# A nanobody against Brevibacillus CcmA

The surface this nanobody covers on CcmA, a cell shape determination protein from Brevibacillus, is a row of strands and glycine-containing loops, dotted with charged residues and flanked by a hydrophobic helical segment. The structures and binding effects described here may be plausible, but all are computed rather than measured.

Target: MEPGNIRSDLTITGTVSASGGVYHDVKVRGEGRVDGDVDCRTFTCMGRCEFYGSLKAETAKITGDAIVSQNMQAAKAKITGNLDIHGNAELQEVLLRGELRVDGHISGEELEIKGMLKAKGDCQAERFLATGSFTVGGLLNAGRVDVRLYGDSTAKEIGGDQICVRRGFGSGLGAMFQSLFSPSAGSLTAGTIEGDDIYLEYTKASVVRGNNVTIGPGCEIGLVEYKKTLQQDKDARVADSRKV

Starting nanobody: QVQLVESGGGVVQPGRSLRLSCAASGSNFVILLMGWYRQAPGKQRELVASIIAEDGSTNYADSVKGRFTISRDNSKNTMYLQMNSLKPEDTAVYYCYANIARLLPSGRLGFNNYWGQGTQVTVSS

Modelled complex:
């Protein structure tokens, strides 16, 4: 790898196409299109940016819309608006205010979602912190899953150490969207939810497995298997339970 | 449905000021981001300024930095662009822009861009 003086900056103002390559800073102000793969240190988009290849960055800041037609990799991604990734996403730290779509799998360490995450594949993280909704086509797996539901969410399976799913109410992070959801409260649908400590509200699932399981209001669970404790709200429906 | 309405455009001499306004109206929406774009005849549309609703962070095109100021009032539904020291090259149609979250009929959040109709700013002697 050559020293940094072979990495030039790329600045796109207006509606301009540019070639992929290895850059220091990439800035788009307007409507930029980039042909080929991009490897850069910082990527900043204010407007609309479309990458026809893959995007690798240390830091990505998107204010507006971005499309990555292949894979995206970043250590930090801060998105206000929309980001579409048509491949896989490896985003170690994400702060999303808006919508993130990933056609493949998404992985990282901390995914903070204030809005909507749609992943057609799996979602893997250490911490998955969502205020809003999500659709994960496969497994949502994280050491900590902390969700404030606003609208409908789905995942095929959810796994974790600590899993907390609550309907959005009164939290500072939840206030941003609360006015949108007053008549239609949020819900989660999943097949299997498995973890150590589990608290669920307004969740429909076939099977919930854990050590300490609390089934809060609005839940409809087929089977709960628990090793230590099970607590069930009077408004929860659990068809069967067993201590294992 | 959400509608953006601009006002404040006009014809002014170089060195003078104009203040553009953009009001967002409708029901059941939350603004994430607002901004101003402009398009001069025969030129590409360019971002002039933007402001993030949650934290008030602003950004400006280099050509207007120090001369233009974007702001929002406390209602969070109206945005302003104060344009000082206007130059002939600032002549353009100015468009209000917003990224807005809405609850769709399906029960899901939708995140869409909305544009105003544009307001003409002409700076000429």
């Amino acid at each position: 790898m050559e020293p940094g003086n072979i990495r030039s900056d790329l600045t796109i103002t207006g509606t301009v196409s540019a070639s992929g390559g290895v850059y220091h800073d990439v800035k788009v102000r307007g409507e930029g299109r980039v042909d080929g793969d991009v490897d850069c240190r910082t990527f900043t988009c204010m407007g609309r940016c479309e990458f026809y290849g893959s995007l690798k960055a240390e830091t990505a800041k998107i204010t507006g819309d971005a499309i990555v037609s292949q894979n995206m990799q970043a250590a930090k991604a801060k998105i206000t608006g929309n980001l579409d990734i048509h491949g896989n996403a490896e985003l170690q730290e994400v702060l999303l205010r808006g919508e993130l779509r990933v056609d493949g799998h998404i992985s990282g360490e901390e995914l903070e979602i204030k809005g909507m995450l749609k992943a057609k594949g799996d979602c893997q993280a250490e911490r998955f912190l969502a205020t809003g909704s999500f659709t994960v086509g496969g497994l949502l797996n994280a050491g900590r899953v902390d969700v404030r539901l606003y609208g409908d969410s789905t995942a095929k399976e959810i796994g974790g150490d600590q899993i907390c799913v609550r309907r959005g109410f009164g939290s500072g992070l939840g206030a941003m969207f609360q006015s949108l959801f007053s008549p239609s409260a949020g819900s989660l649908t999943a097949g299997t939810i498995e973890g150590d400590d589990i608290y669920l509200e307004y969740t429909k699932a076939s099977v919930v497995r854990g050590n300490n399981v609390t089934i809060g209001p609005g839940c409809e669970i087929g089977l709960v298997e628990y090793k230590k404790t099970l607590q069930q709200d009077k408004d929860a429906r659990v068809a069967d339970s067993r201590k294992v | 449905q959400v509608q953006l309405v601009e006002s404040g455009g006009g014809v002014v001499q170089p060195g003078r000021s104009l203040r553009l306004s953009c009001a967002a109206s409708g029901s059941n929406f939350v603004i994430l981001l607002m901004g101003w774009y402009r398009q001069a005849p025969g030129k590409q549309r360019e971002l002039v300024a933007s402001i993030i609703a949650e934290d008030g962070s602003t950004n400006y095109a280099d050509s207007v930095k120090g001369r233009f100021t974007i702001s929002r009032d406390n209602s969070k539904n109206t945005m302003y662009l104060q344009m000082n020291s206007l130059k002939p090259e600032d002549t353009a149609v100015y468009y209000c822009y917003a990224n807005i979250a809405r609850l769709l009929p399906s029960g899901r959040l939708g995140f869409n861009n909305y544009w105003g109709q544009g307001t003409q700013v002409t700076v000429s002697s």

Numbering is sequential along each chain, not by an antibody scheme. Replacements are always in the binder, and each mutant is made from and compared with the baseline, the best design so far.

## CDR3 and its CDR1 neighbours

Carrying R108Q, the binder is predicted to bind far more strongly than the starting design. In CDR3, Arg108 sits near the target's Lys118, a like charge. Neutral glutamine instead rests against target Met116 and hydrogen-bonds to Thr135 and the Asp152 backbone, which binder Gly107 now also engages. Trading repulsion for hydrogen bonds probably explains the gain. This mutant becomes the baseline.

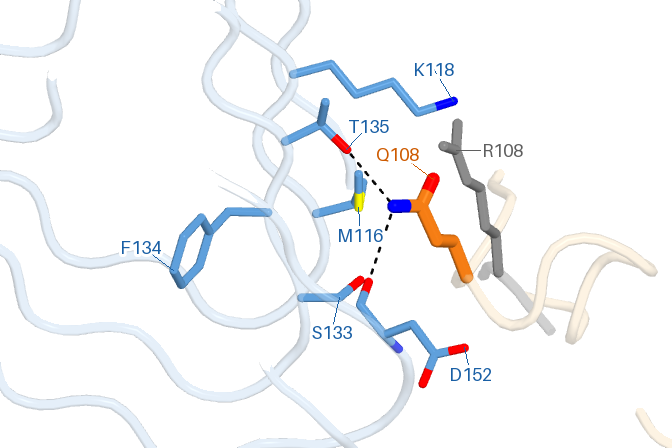
R108Q near target Met116, Lys118, Thr135 and Asp152, with the old side chain gray, the new one orange and target residues blue. Throughout, dashed lines are the polar contacts of just the one model drawn; the description keeps to bonds found in a majority of the models.

L103M leaves predicted binding about unchanged. Leu103 in CDR3 lies against the target's Leu180 and Phe181, while methionine keeps only Phe181. Either hydrophobic side chain seems adequate, and the baseline keeps leucine.

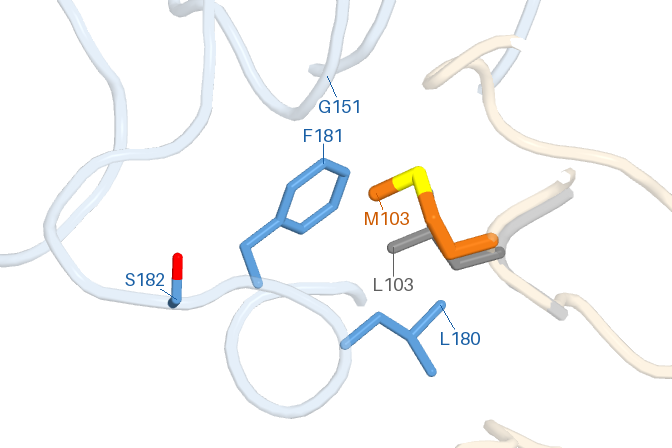
L103M beside target Leu180 and Phe181.

What N28G+F111N does to modelled binding is weaken it. CDR1 position 28 only grazes target Leu180 either way. Phe111, however, nestles against the target's Gly98, Glu99, Gly115 and Phe177, and its backbone hydrogen-bonds to Asn82. Asparagine merely brushes Asn82. Losing the ring is the likelier cause, though neither replacement is tested alone.

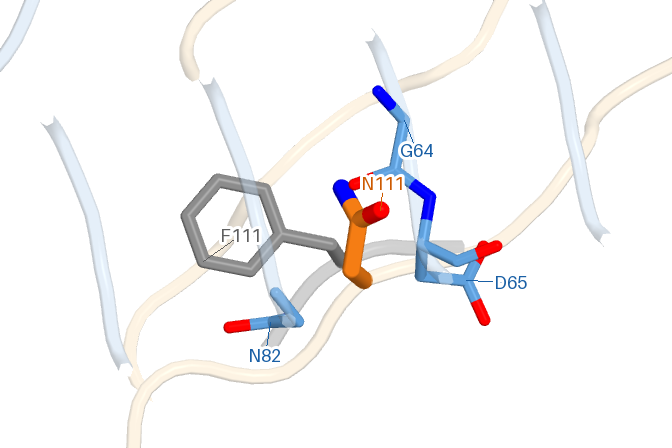
F111N near target Gly64, Asp65 and Asn82, with the old binder laid onto the new pose.

If L109Y+F111Y is made, binding is expected to be far poorer. Leu109 normally fits against the target's Gly115, Phe177 and Phe181, close to Phe111. The mutant has no reliable pose, so its contacts are unknown, but added bulk and hydroxyl groups may suit this largely nonpolar patch badly.

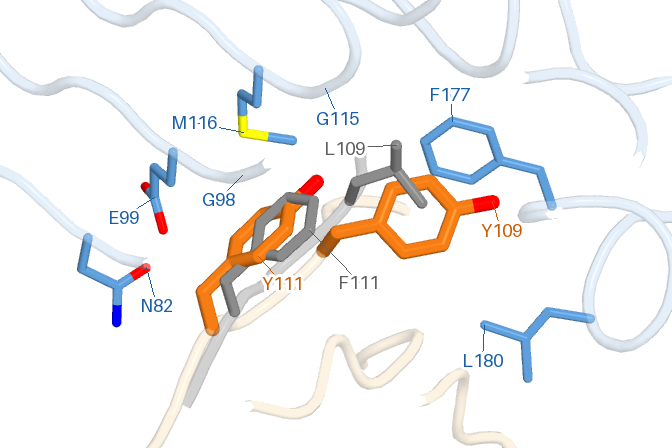
L109Y+F111Y near target Gly98, Glu99, Gly115 and Phe177.

With L32R, the predicted interaction is much weaker than the baseline's. Leu32 in CDR1 lightly touches the target's Thr80, Arg97, Gly98 and Met176. Arginine presses against target Arg97 and Phe177 and hydrogen-bonds to the Arg97 backbone, while binder Leu109 loses Phe177. The new contacts may not repay that loss, or the cost of bringing positive charges together.

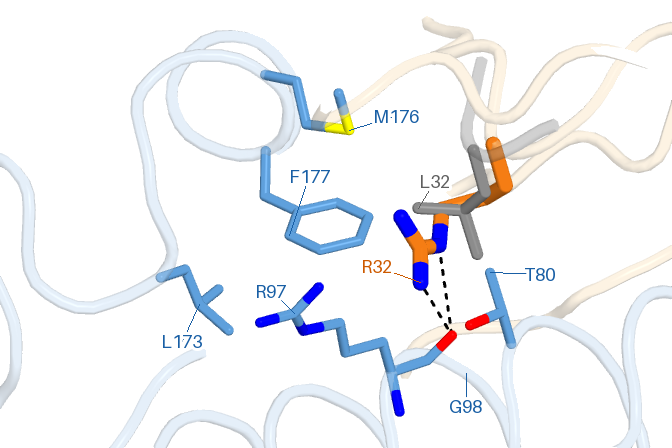
L32R among target Thr80, Arg97, Met176 and Phe177.

L33M weakens computed binding. Methionine keeps this CDR1 position's contact with target Thr63 and adds Thr80, but the binder's Asn99 and Phe111 lose their hydrogen bonds to target Asn82. The longer side chain may nudge CDR3 out of place.

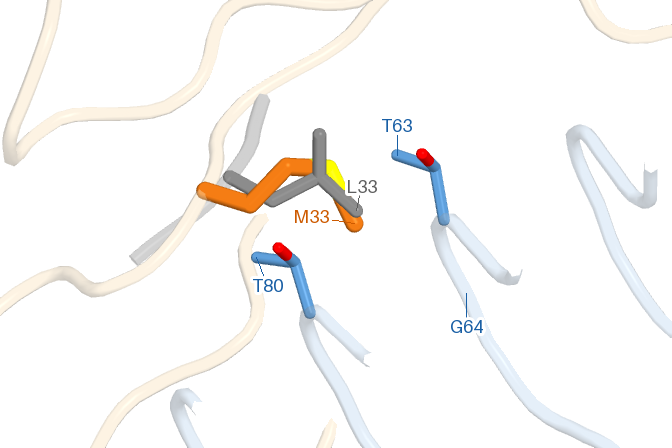
L33M beside target Thr63, Gly64 and Thr80.

The predicted effect of L109I+F111Y is to weaken binding greatly. No dependable pose emerges, even though isoleucine preserves the size and hydrophobicity that Leu109 brings to the target's Phe177 and Phe181. Tyr111 is shared with the earlier double tyrosine mutant, making its hydroxyl a suspect, but isoleucine's different branching could also matter.

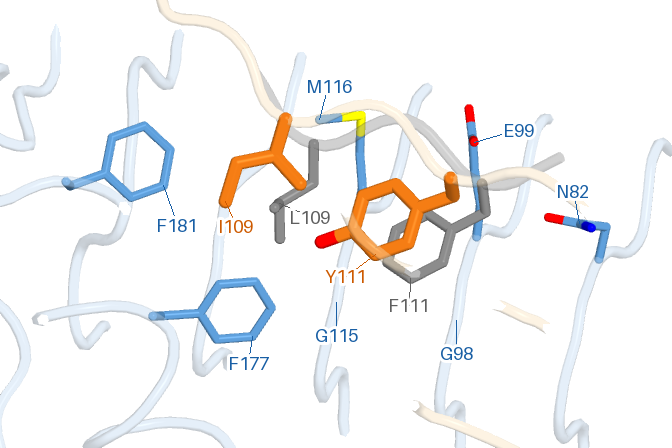
L109I+F111Y near target Gly115, Met116, Phe177 and Phe181.

If L32G+Q108L is made, binding is likely to be much poorer. Glycine removes a CDR1 side chain, and leucine cannot reproduce Gln108's hydrogen bonds to the target's Thr135 and Asp152. Either could contribute, and the complex is too uncertain to tell which.

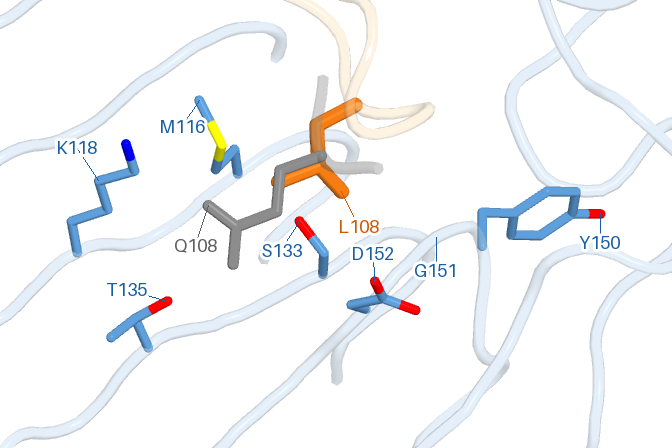
Q108L near target Met116, Thr135 and Asp152.

Carrying L32K+G110F, the binder is modelled as binding far more weakly, with no trustworthy placement. Lysine, like arginine before it, would bring positive charge near target Arg97. Phenylalanine adds bulk between the binder's Leu109 and Phe111, where glycine just skims target Glu99, and may distort the loop.

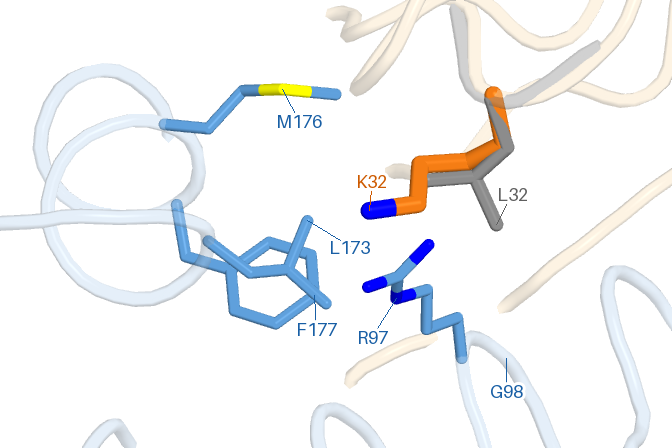
L32K near target Arg97, Met176 and Phe177, with the mutant laid onto the earlier design's pose.

## The Asp65–Asn82 patch and the helix rim

N99E lowers predicted affinity. The binder's Asn99, in CDR3, hydrogen-bonds to target Asn82. Glutamate keeps that bond and meets target Gly64, but puts negative charge near Asp65, while binder Phe111 loses its contacts with Asn82 and Phe177. Repulsion plausibly unsettles the loop.

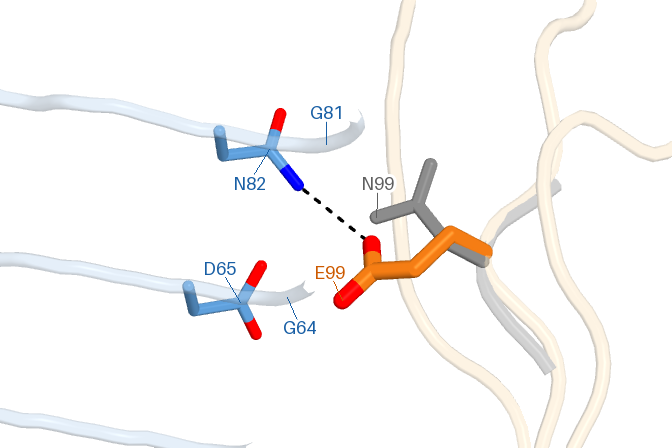
N99E beside target Gly64, Asp65 and Asn82.

What I31Y+R102E does to computed binding is strengthen it. Tyr31 in CDR1 brushes target Met176, where isoleucine had no lasting contact, and CDR3 position 102 grazes Leu180 before and after. Elsewhere, binder Leu32 settles against target Arg97, and Gln108 against Asp152. The replaced residues' faint contacts do not explain the gain. Both replacements join the baseline.

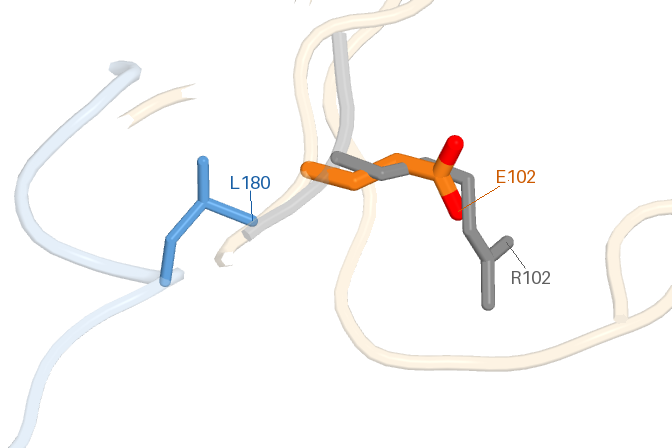
R102E near target Leu180.

If F29L+N113R is made, binding is expected to be better. CDR1 position 29 gives up a glancing contact with target Leu180. In CDR3, Asn113's hydrogen bond to target Asp65 becomes a salt bridge, and the arginine lies along Asp65 and Asn82. Binder Ala101 also gains target Phe177, and Leu109 gains a backbone hydrogen bond to Ser133. Charge pairing is an appealing explanation, though its share is not isolated. The pair is carried forward.

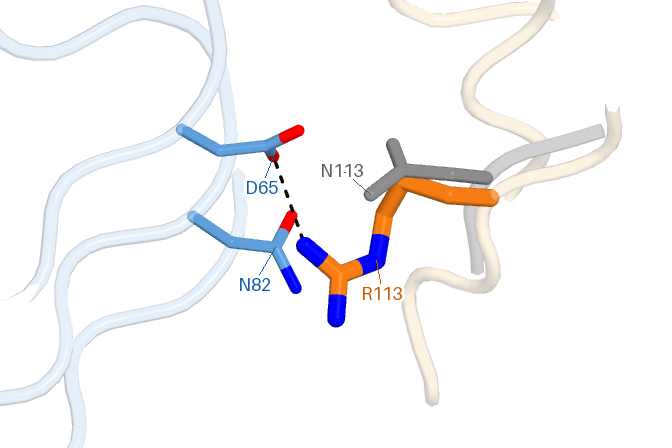
N113R beside target Asp65 and Asn82.

## CDR3 along the strands and glycine loops

With N28I+Q108R, the predicted interaction is far weaker than the baseline's, and its geometry is uncertain. Asn28 has only light contact with the target's Ser179 and Leu180. Restoring Arg108 probably sacrifices glutamine's hydrogen bonds and revives the repulsion from target Lys118, although Ile28 may contribute too.

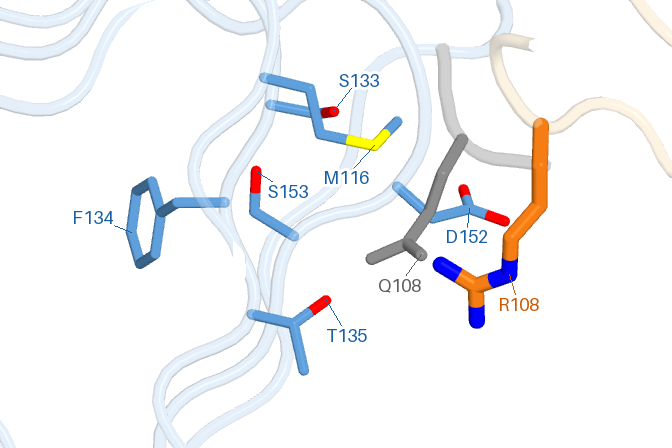
Q108R near target Met116, Thr135 and Asp152.

A101D+F111R sharply weakens modelled binding, leaving no convincing pose. Ala101 and Phe111 both touch the target's Phe177. Charged side chains there would presumably have to shed water to lie against a nonpolar ring, and even nearby target Glu99 does not appear to compensate as a partner for arginine.

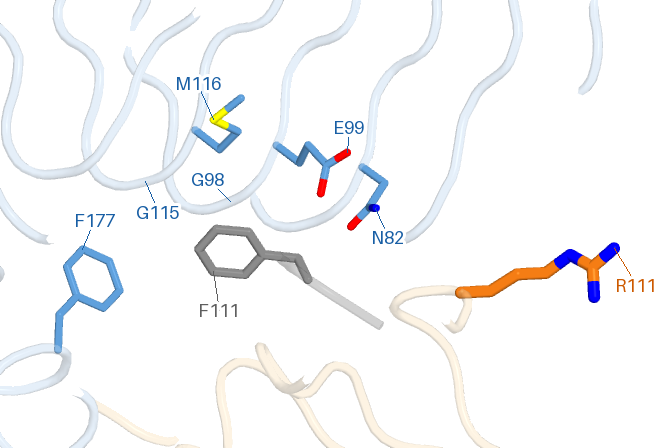
F111R near target Glu99, Met116 and Phe177, with the mutant laid onto the earlier design's pose.

The computed effect of L109K+F111P is a large loss of binding, again without a credible pose. Lysine would bring charge to the target's Phe177 and Phe181. Proline removes both the aromatic ring and the backbone NH, from a residue whose backbone hydrogen-bonds to target Asn82 and Glu99. Either could be costly.

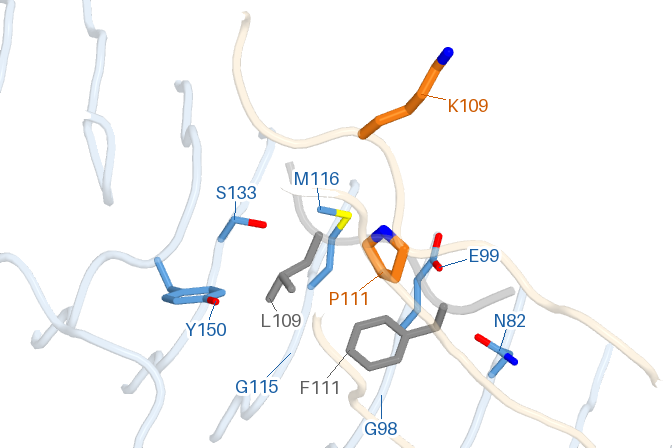
L109K+F111P near target Asn82, Glu99, Gly115 and Ser133.

## Around the target's Asp65

If Y97L is made, binding is likely to be poorer. The binder's Tyr97, at the base of CDR3, hydrogen-bonds to target Asp65, whereas leucine holds no steady contact. Other contacts shift, and binder Asp55 loses its salt bridge to target Arg97. The tyrosine seems to help position the wider interface, and it stays.

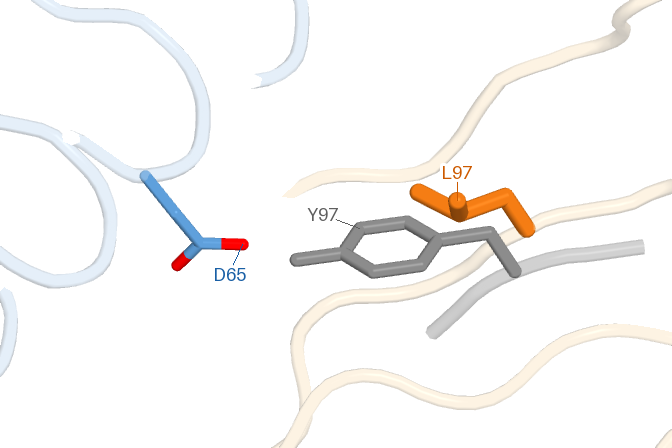
Y97L beside target Asp65.

Carrying N99T+R113K, the binder has lower predicted affinity than the baseline. Threonine loses Asn99's hydrogen bond to target Asn82. Lysine keeps the Asp65 salt bridge but no longer lies along Asn82, and it approaches the target's positive Arg48. Backbone hydrogen bonds from binder Leu109 to Ser133 and Phe111 to Glu99 also disappear. A salt bridge alone seems insufficient to preserve this network.

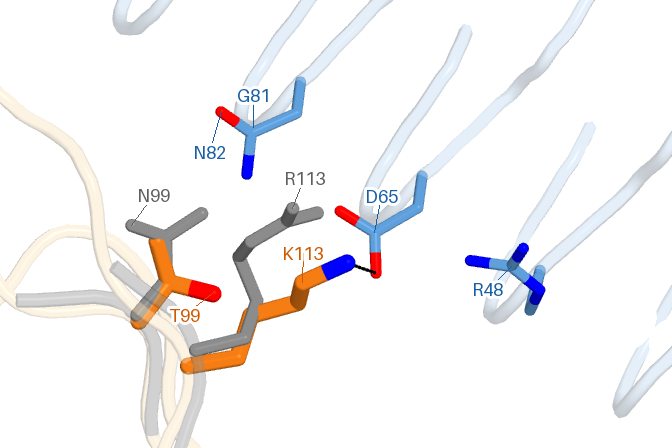
N99T+R113K among target Arg48, Asp65 and Asn82.

## What this surface wants

The best design carries F29L+I31Y+R102E+Q108R's reverse as its five changes: Leu29, Tyr31, Glu102, Gln108 and Arg113. It is predicted to bind far better than the start, with a confidently modelled interface.

Final nanobody: QVQLVESGGGVVQPGRSLRLSCAASGSNLVYLLMGWYRQAPGKQRELVASIIAEDGSTNYADSVKGRFTISRDNSKNTMYLQMNSLKPEDTAVYYCYANIAELLPSGQLGFNRYWGQGTQVTVSS

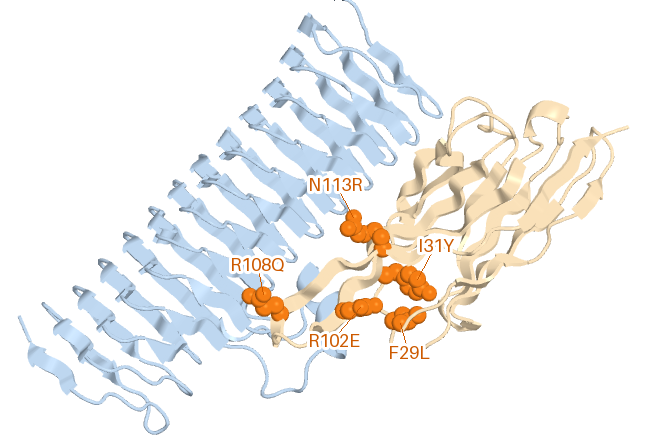
The whole final complex, with the target pale blue, the binder pale orange and side chains that differ from the start as orange spheres.

The predictions favor a hydrophobic centre in CDR3, with Leu109, Phe111 and small Ala101 against the target's Phe177 and adjacent surface. Every mutant altering these residues fares worse, though each carries two replacements. Position 103 accepts leucine or methionine, while CDR1 does best with leucine at 32 and 33.

Around that centre, the models favor precisely placed polar groups: neutral Gln108 for the target's Thr135 and Asp152, Asn99 for Asn82, and Tyr97 and Arg113 for Asp65. Salt bridges from binder Glu54 and Asp55 to target Arg97, and from Asp62 to Arg29, are present in both starting and final designs, although no mutant replaces those residues.

The predictions argue against positive charge at binder positions 32 and 108, negative charge at 99, and charge or extra bulk in the hydrophobic centre. They also disfavor added contacts that come at the expense of CDR3's hydrogen bonds.